Engineer: The target is a type II toxin-antitoxin system RelE/ParE family toxin from bacteria: MRRPTEWTNEFYLEDDGTSPVEEFLGSLDLKTRARFCWSMEQLRLRNVQAQEPLVRHLEGELWELREESRTNIYRIIYFFFTGRRIVFLHGFQKKPKRRRARSLKLPDDGI

The starting nanobody, numbered sequentially along its chain, is: QVQLQESGGGLVQPGGSLRLSCAASGRILRSDAMSWFRQAPGKEREFVATAFSLGGLRFYADSVQGRFTVSRDNAKNTVYLQMNSLKPEDTAVYYCAIIRADESGNLYDYWGQGTQVTVSS

Predicted complex (target, then binder):
């Protein structure tokens, strides 16, 4: 049994049993998925003490977990829930900041 | 670091099944991405499947979805690939890989030596 102070990471499920965060992660390349899984573990370990640049508060109870991969910017929205649970709601890609000459060489599929 | 050793490959008829195993020499971390890749002669290595501890997440290449199942046993430091309904197109050397982040979030790859899977033509 884990210690009483240990937090858990959970994915929000829609009424049909699908997870928006799982679907979002499935749309990413493997390395970006691995980075998010690492970041979610860091958030679990730091819990409410997590700070920028890992996370940023949005409004009310909502927070964002922040990741970047090359020129792509990704976010996953989450909140803290009773019972030391971190509930991830959904993720998205922000508009790219710099989408210029580097797009000619983007080989991440060699993993 | 960590060393990986695949086993369970072999010769099988189309429609048959094989179960690959990958043993890690060190601890498998909760944040590790445990992955399978394959490479057919004259082709580039391609992604097959990944197992994360987080949420029990599993991801598959479209070409194997519904036929292959990846799993991990952290207590045994082992990852598995159950391959069902095998096709000649699945013939390849199968590699186990770990994608691991260091304390700064930098990713590193660790690769096994590979195991041959041949689906008879």
């Amino acid at each position: 049994m884990r210690r009483p102070t240990e937090w858990t990471n959970e994915f929000y499920l829609e009424d049909d049993g699908t997870s928006p965060v799982e679907e979002f992660l499935g749309s990413l390349d493997l390395k970006t998925r691995a980075r998010f899984c690492w970041s979610m573990e860091q958030l679990r370990l730091r819990n409410v003490q997590a700070q920028e640049p890992l996370v940023r508060h949005l409004e009310g109870e909502l927070w964002e977990l922040r990741e970047e991969s090359r020129t792509n910017i990704y976010r996953i929205i989450y909140f803290f829930f009773t019972g030391r649970r971190i509930v991830f709601l959904h993720g998205f890609q922000k508009k790219p900041k710099r989408r210029r000459a580097r797009s000619l060489k983007l080989p991440d599929d060699g993993i | 670091q960590v060393q990986l050793q695949e086993s369970g490959g072999g010769l099988v008829q189309p429609g048959g099944s094989l179960r690959l195993s990958c043993a890690a020499s060190g601890r498998i971390l909760r944040s590790d991405a445990m992955s399978w890749f394959r490479q057919a002669p004259g082709k580039e290595r391609e992604f097959v499947a990944t197992a994360f501890s987080l949420g029990g997440l599993r991801f598959y290449a479209d070409s194997v979805q519904g036929r292959f199942t990846v799993s991990r046993d952290n207590a045994k430091n082992t990852v598995y690939l159950q391959m069902n309904s095998l096709k000649p197109e699945d013939t390849a050397v199968y590699y186990c890989a770990i994608i691991r982040a260091d304390e700064s979030g930098n990713l590193y790859d660790y690769w096994g030596q590979g195991t041959q899977v041949t689906v008879s033509s």

Analyst: All structures and outcomes here come from computational prediction, and none has been tested experimentally.

Engineer: Rate Ser31Lys, in the binder's CDR1: is it predicted to help, hurt or be neutral?

Analyst: It hurts badly. Ser31 sits against the target's Trp38 and Glu41, and with lysine there is no reliable model of the complex. A positive charge near Glu41 looks attractive, but the long side chain may not fit.

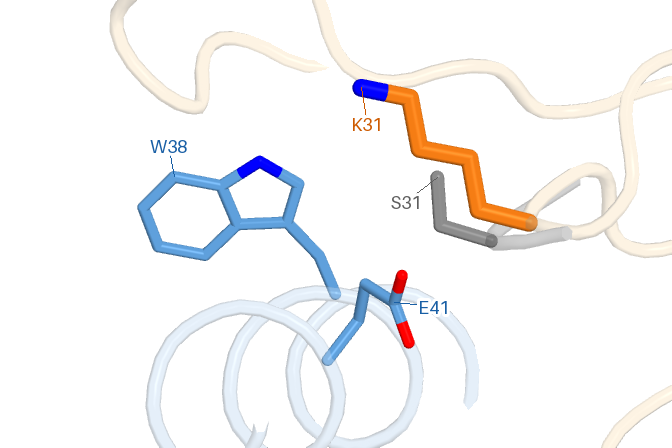
Ser31Lys beside the target's Trp38 and Glu41, with the old side chain gray, the new one orange and target residues blue. Here and below, any dashes link polar atoms that lie close in one sampled model; the description keeps to bonds found in a majority of the models.

Engineer: Is the Ser31Phe variant expected to hold onto the target as well as before?

Analyst: No, far less well. A ring could in principle stack on the target's Trp38, yet the binder again has no dependable placement. Since charged and aromatic replacements both fare poorly, I suspect size matters here.

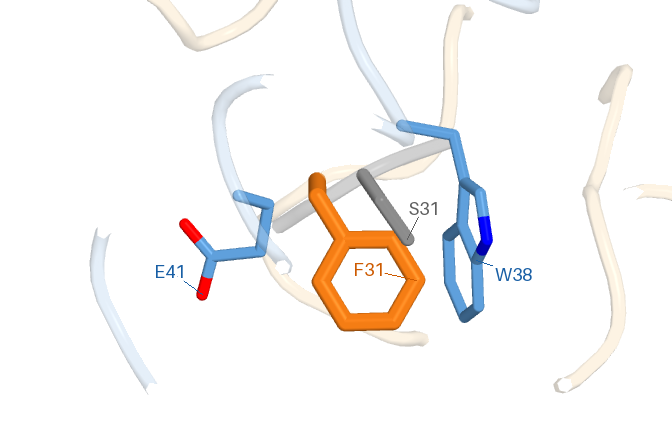
Ser31Phe with the target's Trp38 and Glu41.

Engineer: Predicted verdict on Leu54Thr, in CDR2?

Analyst: Neutral, so the parent sequence stays. Leucine contacts the target's Asn9, Phe11, Cys37 and Met40, and the smaller threonine keeps all but Cys37. Elsewhere, the binder gains contacts with the target's Arg35 and Trp38 but loses others, including a backbone hydrogen bond to Trp38. The changes may roughly cancel.

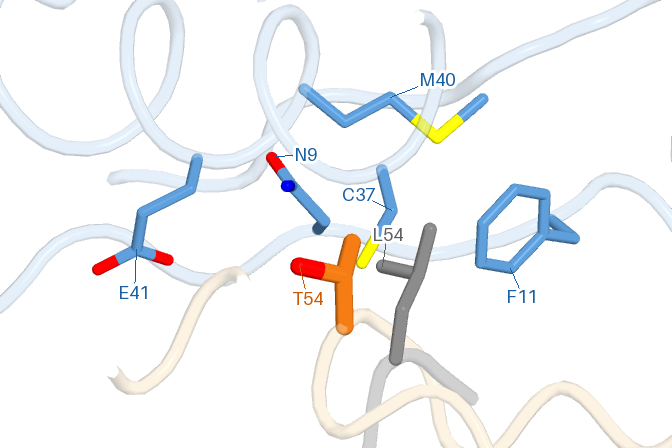
Leu54Thr among the target's Asn9, Phe11, Cys37, Met40 and Glu41.

Engineer: How do the predictions rate Phe59Arg in CDR2, with Ile99Phe, Glu103Asp and Asp109Thr in CDR3?

Analyst: They hurt severely, leaving no trustworthy complex. In the parent sequence, Phe59 covers the target's Leu25, Gly26 and Arg33, and Ile99 meets its Leu30 and Ala34, while the two acidic residues only graze the target. Putting arginine beside Arg33 or crowding Leu30 could be costly, but the effects cannot be separated.

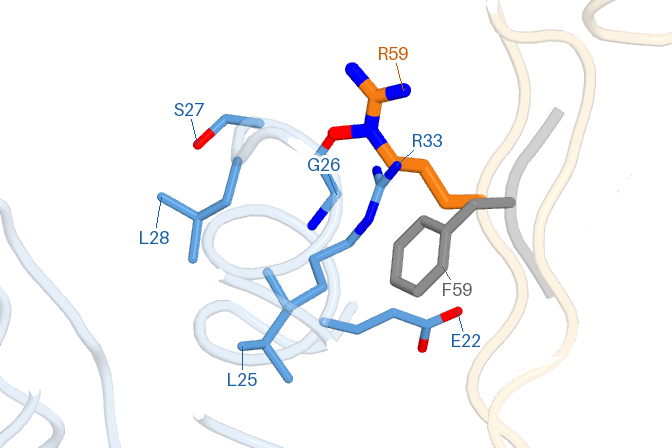
Phe59Arg near the target's Glu22, Leu25, Gly26 and Arg33.

Engineer: With Phe52Trp in CDR2 and Asp102Trp in CDR3, does the modelled binder still hold on as well?

Analyst: No, much less well, and its position becomes uncertain. Phe52 lies along a target helix at Arg33, Ala34 and Cys37, and Asp102 makes a backbone hydrogen bond to the target's Trp38. Either tryptophan might be too bulky for its place.

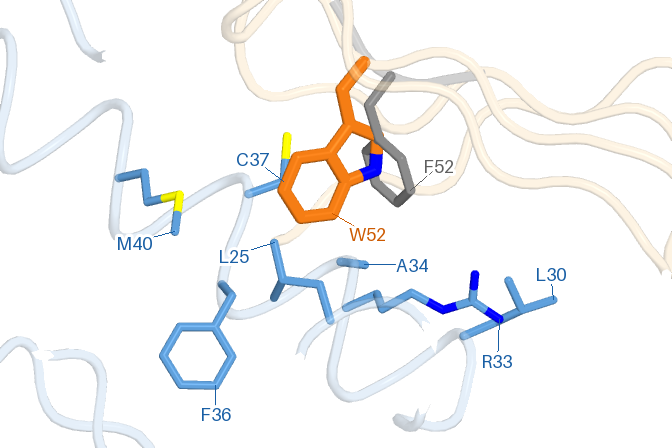
Phe52Trp with target residues including Arg33, Ala34 and Cys37.

Engineer: What is the computed verdict on Gly55Leu plus Gly56Ser, both in CDR2?

Analyst: Beneficial, and this design becomes the parent sequence. Gly55 only brushes the target's Phe11, whereas leucine rests against both Glu10 and Phe11 on a target strand. Binder position 56 has no lasting contact either way, and Asp102 loses its hydrogen bond to the target's Trp38. Added hydrophobic burial is a plausible cause, though replacing glycines may also stiffen the loop.

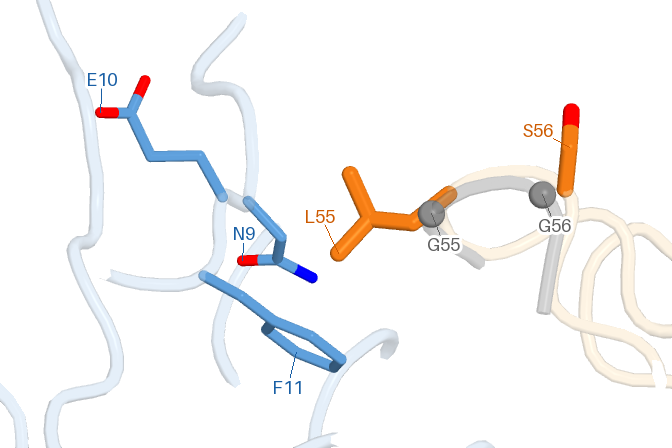
Gly55Leu and Gly56Ser near the target's Asn9, Glu10 and Phe11.

Engineer: Rate Thr50Ala with Phe52Leu, in CDR2: do they help or hurt the prediction, or neither?

Analyst: They hurt a great deal, and no credible binding arrangement emerges. Thr50 contacts the target's Leu30, and Phe52 spans its Arg33, Ala34 and Cys37. Both substitutions shrink side chains, which may leave gaps along that helix.

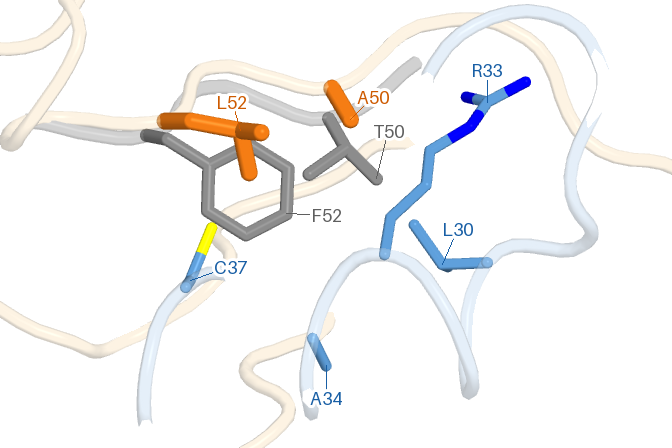
Phe52Leu and Thr50Ala with the target's Leu30, Arg33, Ala34 and Cys37.

Engineer: Is a variant with Ser31Arg, Leu54Phe, Phe59Thr and CDR3's Leu107Val expected to keep its hold?

Analyst: No, it is far weaker in the prediction, with no reliable placement. It enlarges Ser31 by the target's Trp38 and Leu54 by its Met40, removes the ring over its Leu25, and shortens the leucine against its Lys31. The earlier results cast suspicion on Ser31Arg, but any of these could contribute.

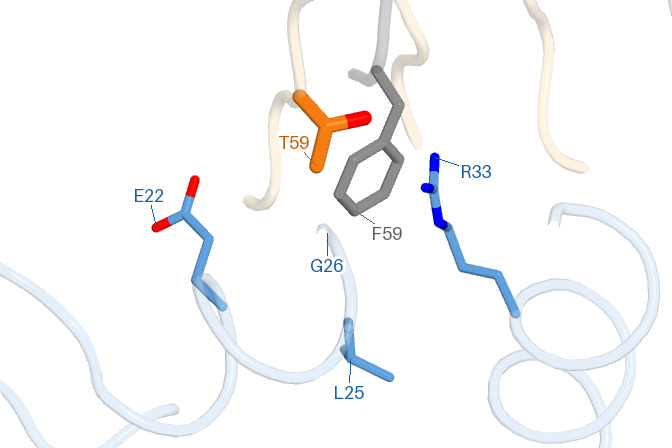
Phe59Thr near the target's Glu22, Leu25, Gly26 and Arg33.

Engineer: Predicted verdict on Ala101Val, in CDR3?

Analyst: Beneficial, so it joins the parent sequence. Alanine touches only the target's Trp38. Valine keeps that contact, reaches Arg35 and forms a backbone hydrogen bond to Trp38, although the binder's Arg30 loses its packing against the target's Glu41. The extra methyl groups probably fill space between the tryptophan ring and the nonpolar stem of Arg35.

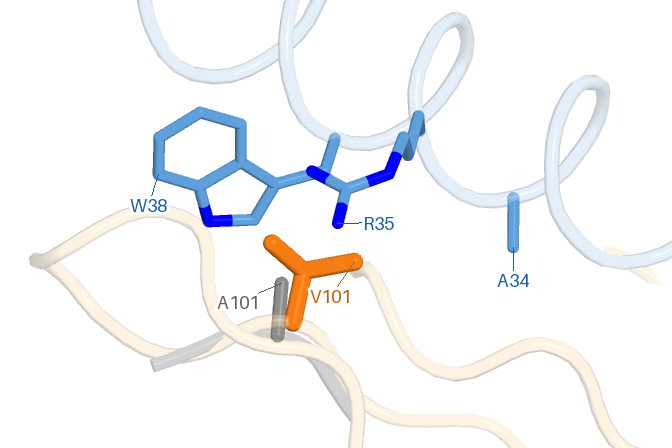
Ala101Val beside the target's Ala34, Arg35 and Trp38.

Engineer: How do Phe52Tyr, Leu55Phe, Val101Ile and Leu107Trp rate together in the predictions?

Analyst: They hurt heavily, despite new contacts. Tyr52 adds a hydrogen bond to the backbone of the target's Ala34, and Phe55 extends to its Asn9 and Phe88. However, Ile101 lacks the hydrogen bond to Trp38, and Trp107 trades Arg35 for Ala34. The binder's Thr50, Leu54 and Ile99 also lose contacts. Enlarging so many side chains may spoil the overall fit.

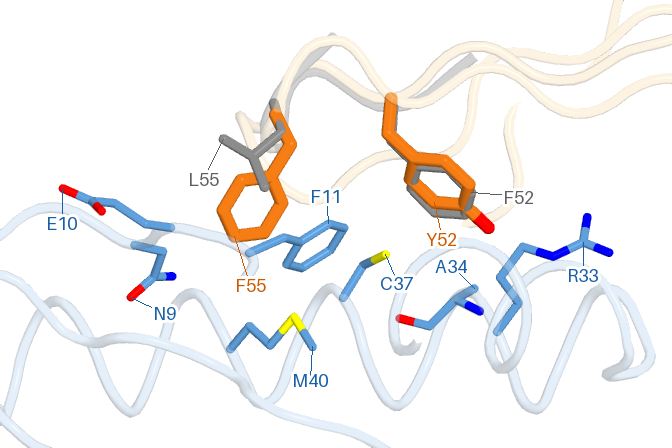
Leu55Phe and Phe52Tyr with target residues including Phe11, Arg33, Ala34 and Cys37.

Engineer: Does the modelled Leu54Ile and Leu55Pro variant hold on as well as before?

Analyst: No, less well. Binder position 54 exchanges the target's Asn9, Cys37 and Met40 for Phe11, and proline gives up leucine's contacts with Glu10 and Phe11. Proline restricts the backbone and may reshape the loop. Gains elsewhere, including a hydrogen bond from the binder's Ser56 to the target's Glu22, apparently do not compensate.

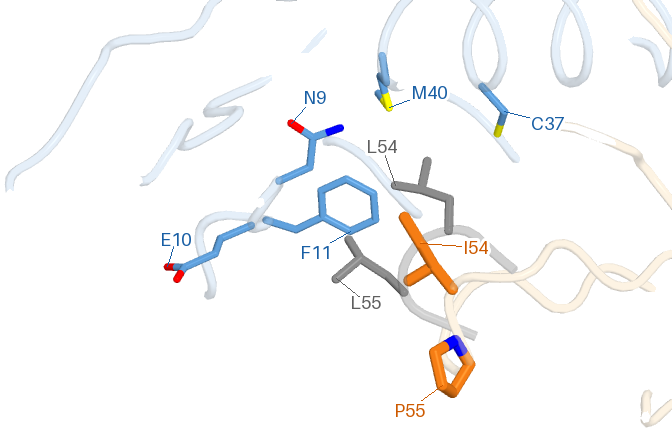
Leu54Ile and Leu55Pro near the target's Asn9, Glu10, Phe11, Cys37 and Met40.

Engineer: And the computed verdict on Phe59Gln?

Analyst: Strongly detrimental, with no convincing complex. This design isolates the binder's ring over the target's Leu25, Gly26 and Arg33. A flat, nonpolar face can lie close over glycine and against arginine, which flexible, polar glutamine probably cannot match. The poor designs containing arginine or threonine here fit that reading.

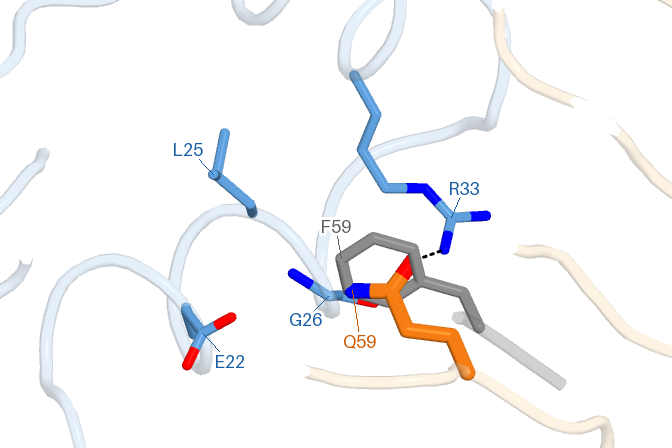
Phe59Gln with the target's Glu22, Leu25, Gly26 and Arg33.

Engineer: Rate Leu54Ser: is it predicted to help, hurt or be neutral?

Analyst: It hurts greatly. Leucine contacts the target's Asn9, Cys37 and Met40, while serine only skims Asn9 and Glu41. CDR1 gains contacts with Glu41, but CDR3 loses some with the target's Ala34 and Arg35. Threonine is tolerated in the starting sequence, so serine's problem may be too little nonpolar surface.

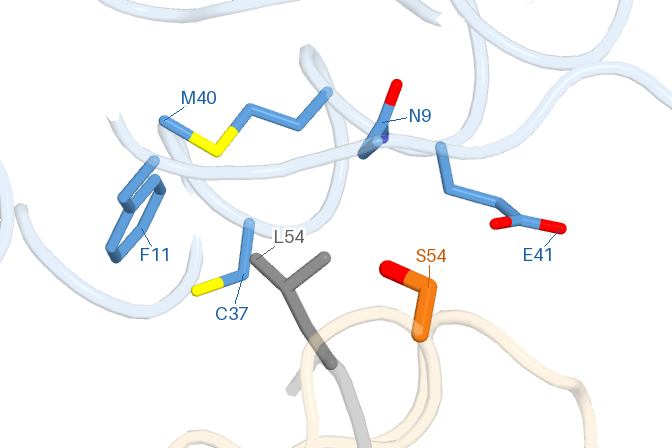
Leu54Ser among the target's Asn9, Phe11, Cys37, Met40 and Glu41.

Engineer: With Leu57Phe in CDR2, plus Val101Ser, Glu103Ser and Gly105Ala, is the hold expected to be as good?

Analyst: No, far poorer, and the binder shifts on the target. Position 57 trades the target's Phe11 for Leu25. Ser101 makes its backbone hydrogen bond to Arg35 instead of Trp38, Ala105 loses glycine's bond to Arg35, and Ser103 remains marginal. The binder's framework Phe37 also leaves the target's Leu30. The shift may be the problem, but no single substitution can be blamed.

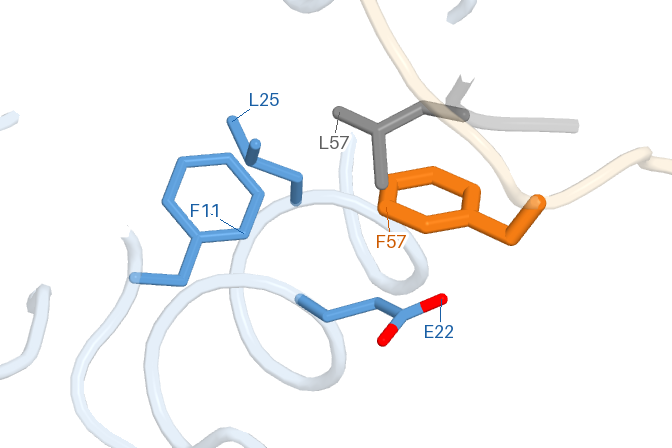
Leu57Phe beside the target's Phe11, Glu22 and Leu25.

Engineer: Predicted verdict on Ser31Tyr with Ala33Val, in CDR1?

Analyst: Very detrimental. Tyrosine adds the target's Cys37 and Glu41 to serine's Trp38 contact, and valine presses on Ala34 and Cys37 where alanine hardly meets the target. Meanwhile, the binder's Phe52, Leu54 and Leu55 lose the target's Ala34, Asn9 and Glu10, respectively. A bulkier CDR1 may disturb how CDR2 sits.

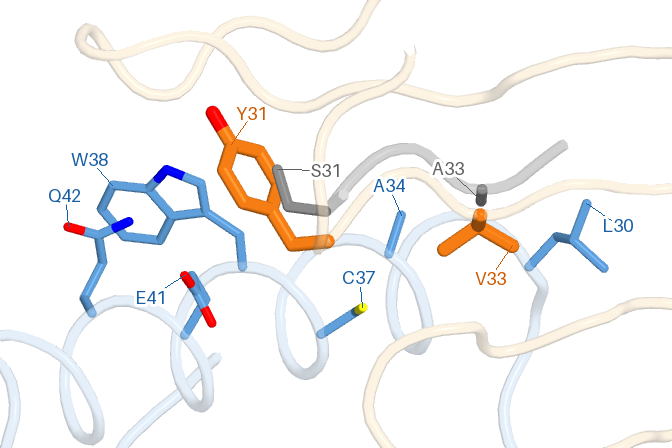
Ser31Tyr and Ala33Val with target residues including Ala34, Cys37, Trp38 and Glu41.

Engineer: How do the predictions rate Ser31Leu with Ile99Val?

Analyst: They hurt. Leucine reaches the target's Glu41 as well as Trp38, but the shorter valine keeps Leu30 and loses Ala34. The binder's Phe47, Leu54 and Val101 each shed a contact too. Crowding at one site, a gap at the other, or both could be responsible.

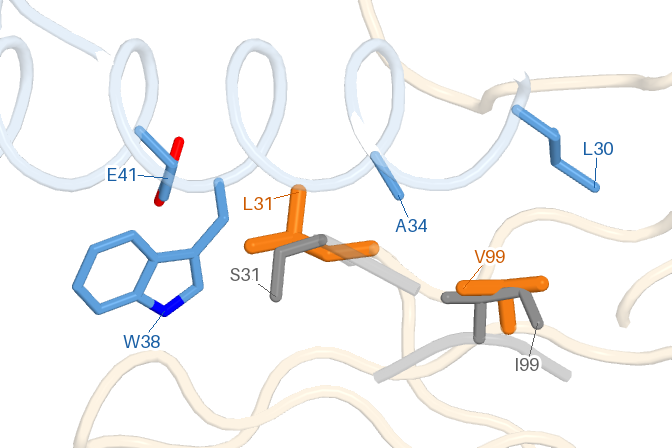
Ile99Val and Ser31Leu with the target's Leu30, Ala34, Trp38 and Glu41.

Engineer: Does a variant with CDR1's Ile28Thr, plus Leu54Thr, Glu103Asp and Asp109Glu, hold on as well in the model?

Analyst: Yes, and even better, so it becomes the parent sequence. Thr54 gives up the target's Asn9, keeps Cys37 and Met40, and hydrogen bonds to Glu41. The longer Glu109 forms a salt bridge with the target's Lys31, where aspartate has no stable contact. The binder's Thr28 stays off the interface, and Asp103 remains peripheral. The new polar interactions are plausible causes, but neither is isolated, and Leu54Thr alone is neutral in the starting sequence.

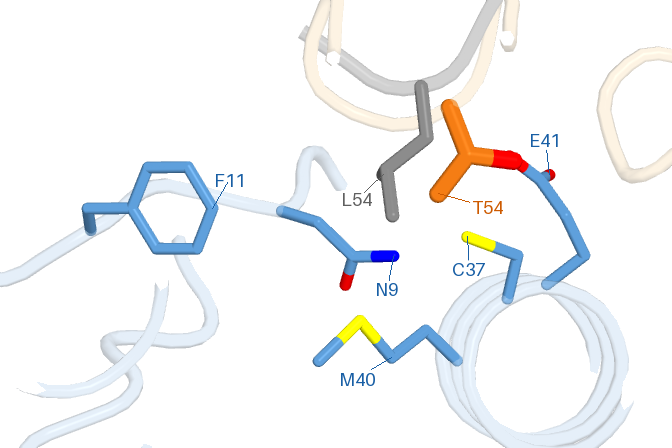
Leu54Thr with the target's Asn9, Phe11, Cys37, Met40 and Glu41.

Engineer: Computed verdict on Leu29Tyr in CDR1 with Asn106Glu in CDR3?

Analyst: Neutral, and neither is carried forward. These binder positions make no persistent target contact before or after, which probably explains why an added ring and charge matter so little.

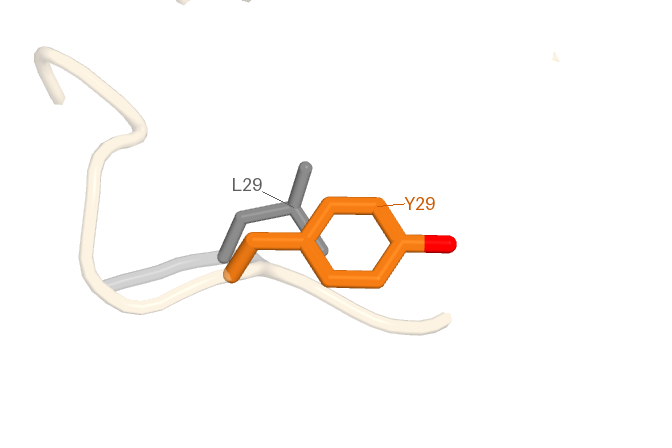
Leu29Tyr, with no target residue close enough to be drawn.

Engineer: Which design is best overall?

Analyst: The one carrying Ile28Thr, Leu54Thr, Gly55Leu, Gly56Ser, Ala101Val, Glu103Asp and Asp109Glu. It is predicted to be far better than the start, with a confidently modelled interface.

Its sequence is: QVQLQESGGGLVQPGGSLRLSCAASGRTLRSDAMSWFRQAPGKEREFVATAFSTLSLRFYADSVQGRFTVSRDNAKNTVYLQMNSLKPEDTAVYYCAIIRVDDSGNLYEYWGQGTQVTVSS

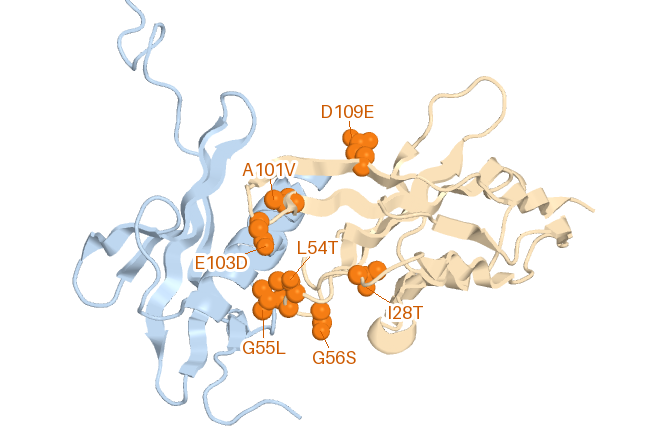
The whole final complex, with the target pale blue, the binder pale orange and side chains that differ from the start as orange spheres.

Engineer: What does this target want from a binder?

Analyst: The predictions favor close, largely nonpolar packing along its helices. The binder's Phe37, Phe47, Thr50 and Ile99 gather around the target's Leu30. Phenylalanine at binder position 52 covers the target's Arg33, Ala34 and Cys37, and another at 59 covers its Leu25 and Gly26. Medium hydrophobic side chains suit the surrounding sites: leucines at binder positions 55 and 57 by the target's Phe11, valine at 101 by its Trp38, and leucine at 107 by its Lys31 and Arg35.

The best design also pairs the binder's Thr54 and Arg30 with the target's Glu41, and the binder's Glu109 with the target's Lys31, while CDR3 makes backbone hydrogen bonds to Arg35 and Trp38.

On the binder, the predictions favor keeping position 31 small, and avoiding serine at 54 or a polar replacement for Phe59. With less certainty, they discourage changing Phe52, placing proline at 55 or enlarging several interface residues at once, since added contacts can come at the cost of existing ones.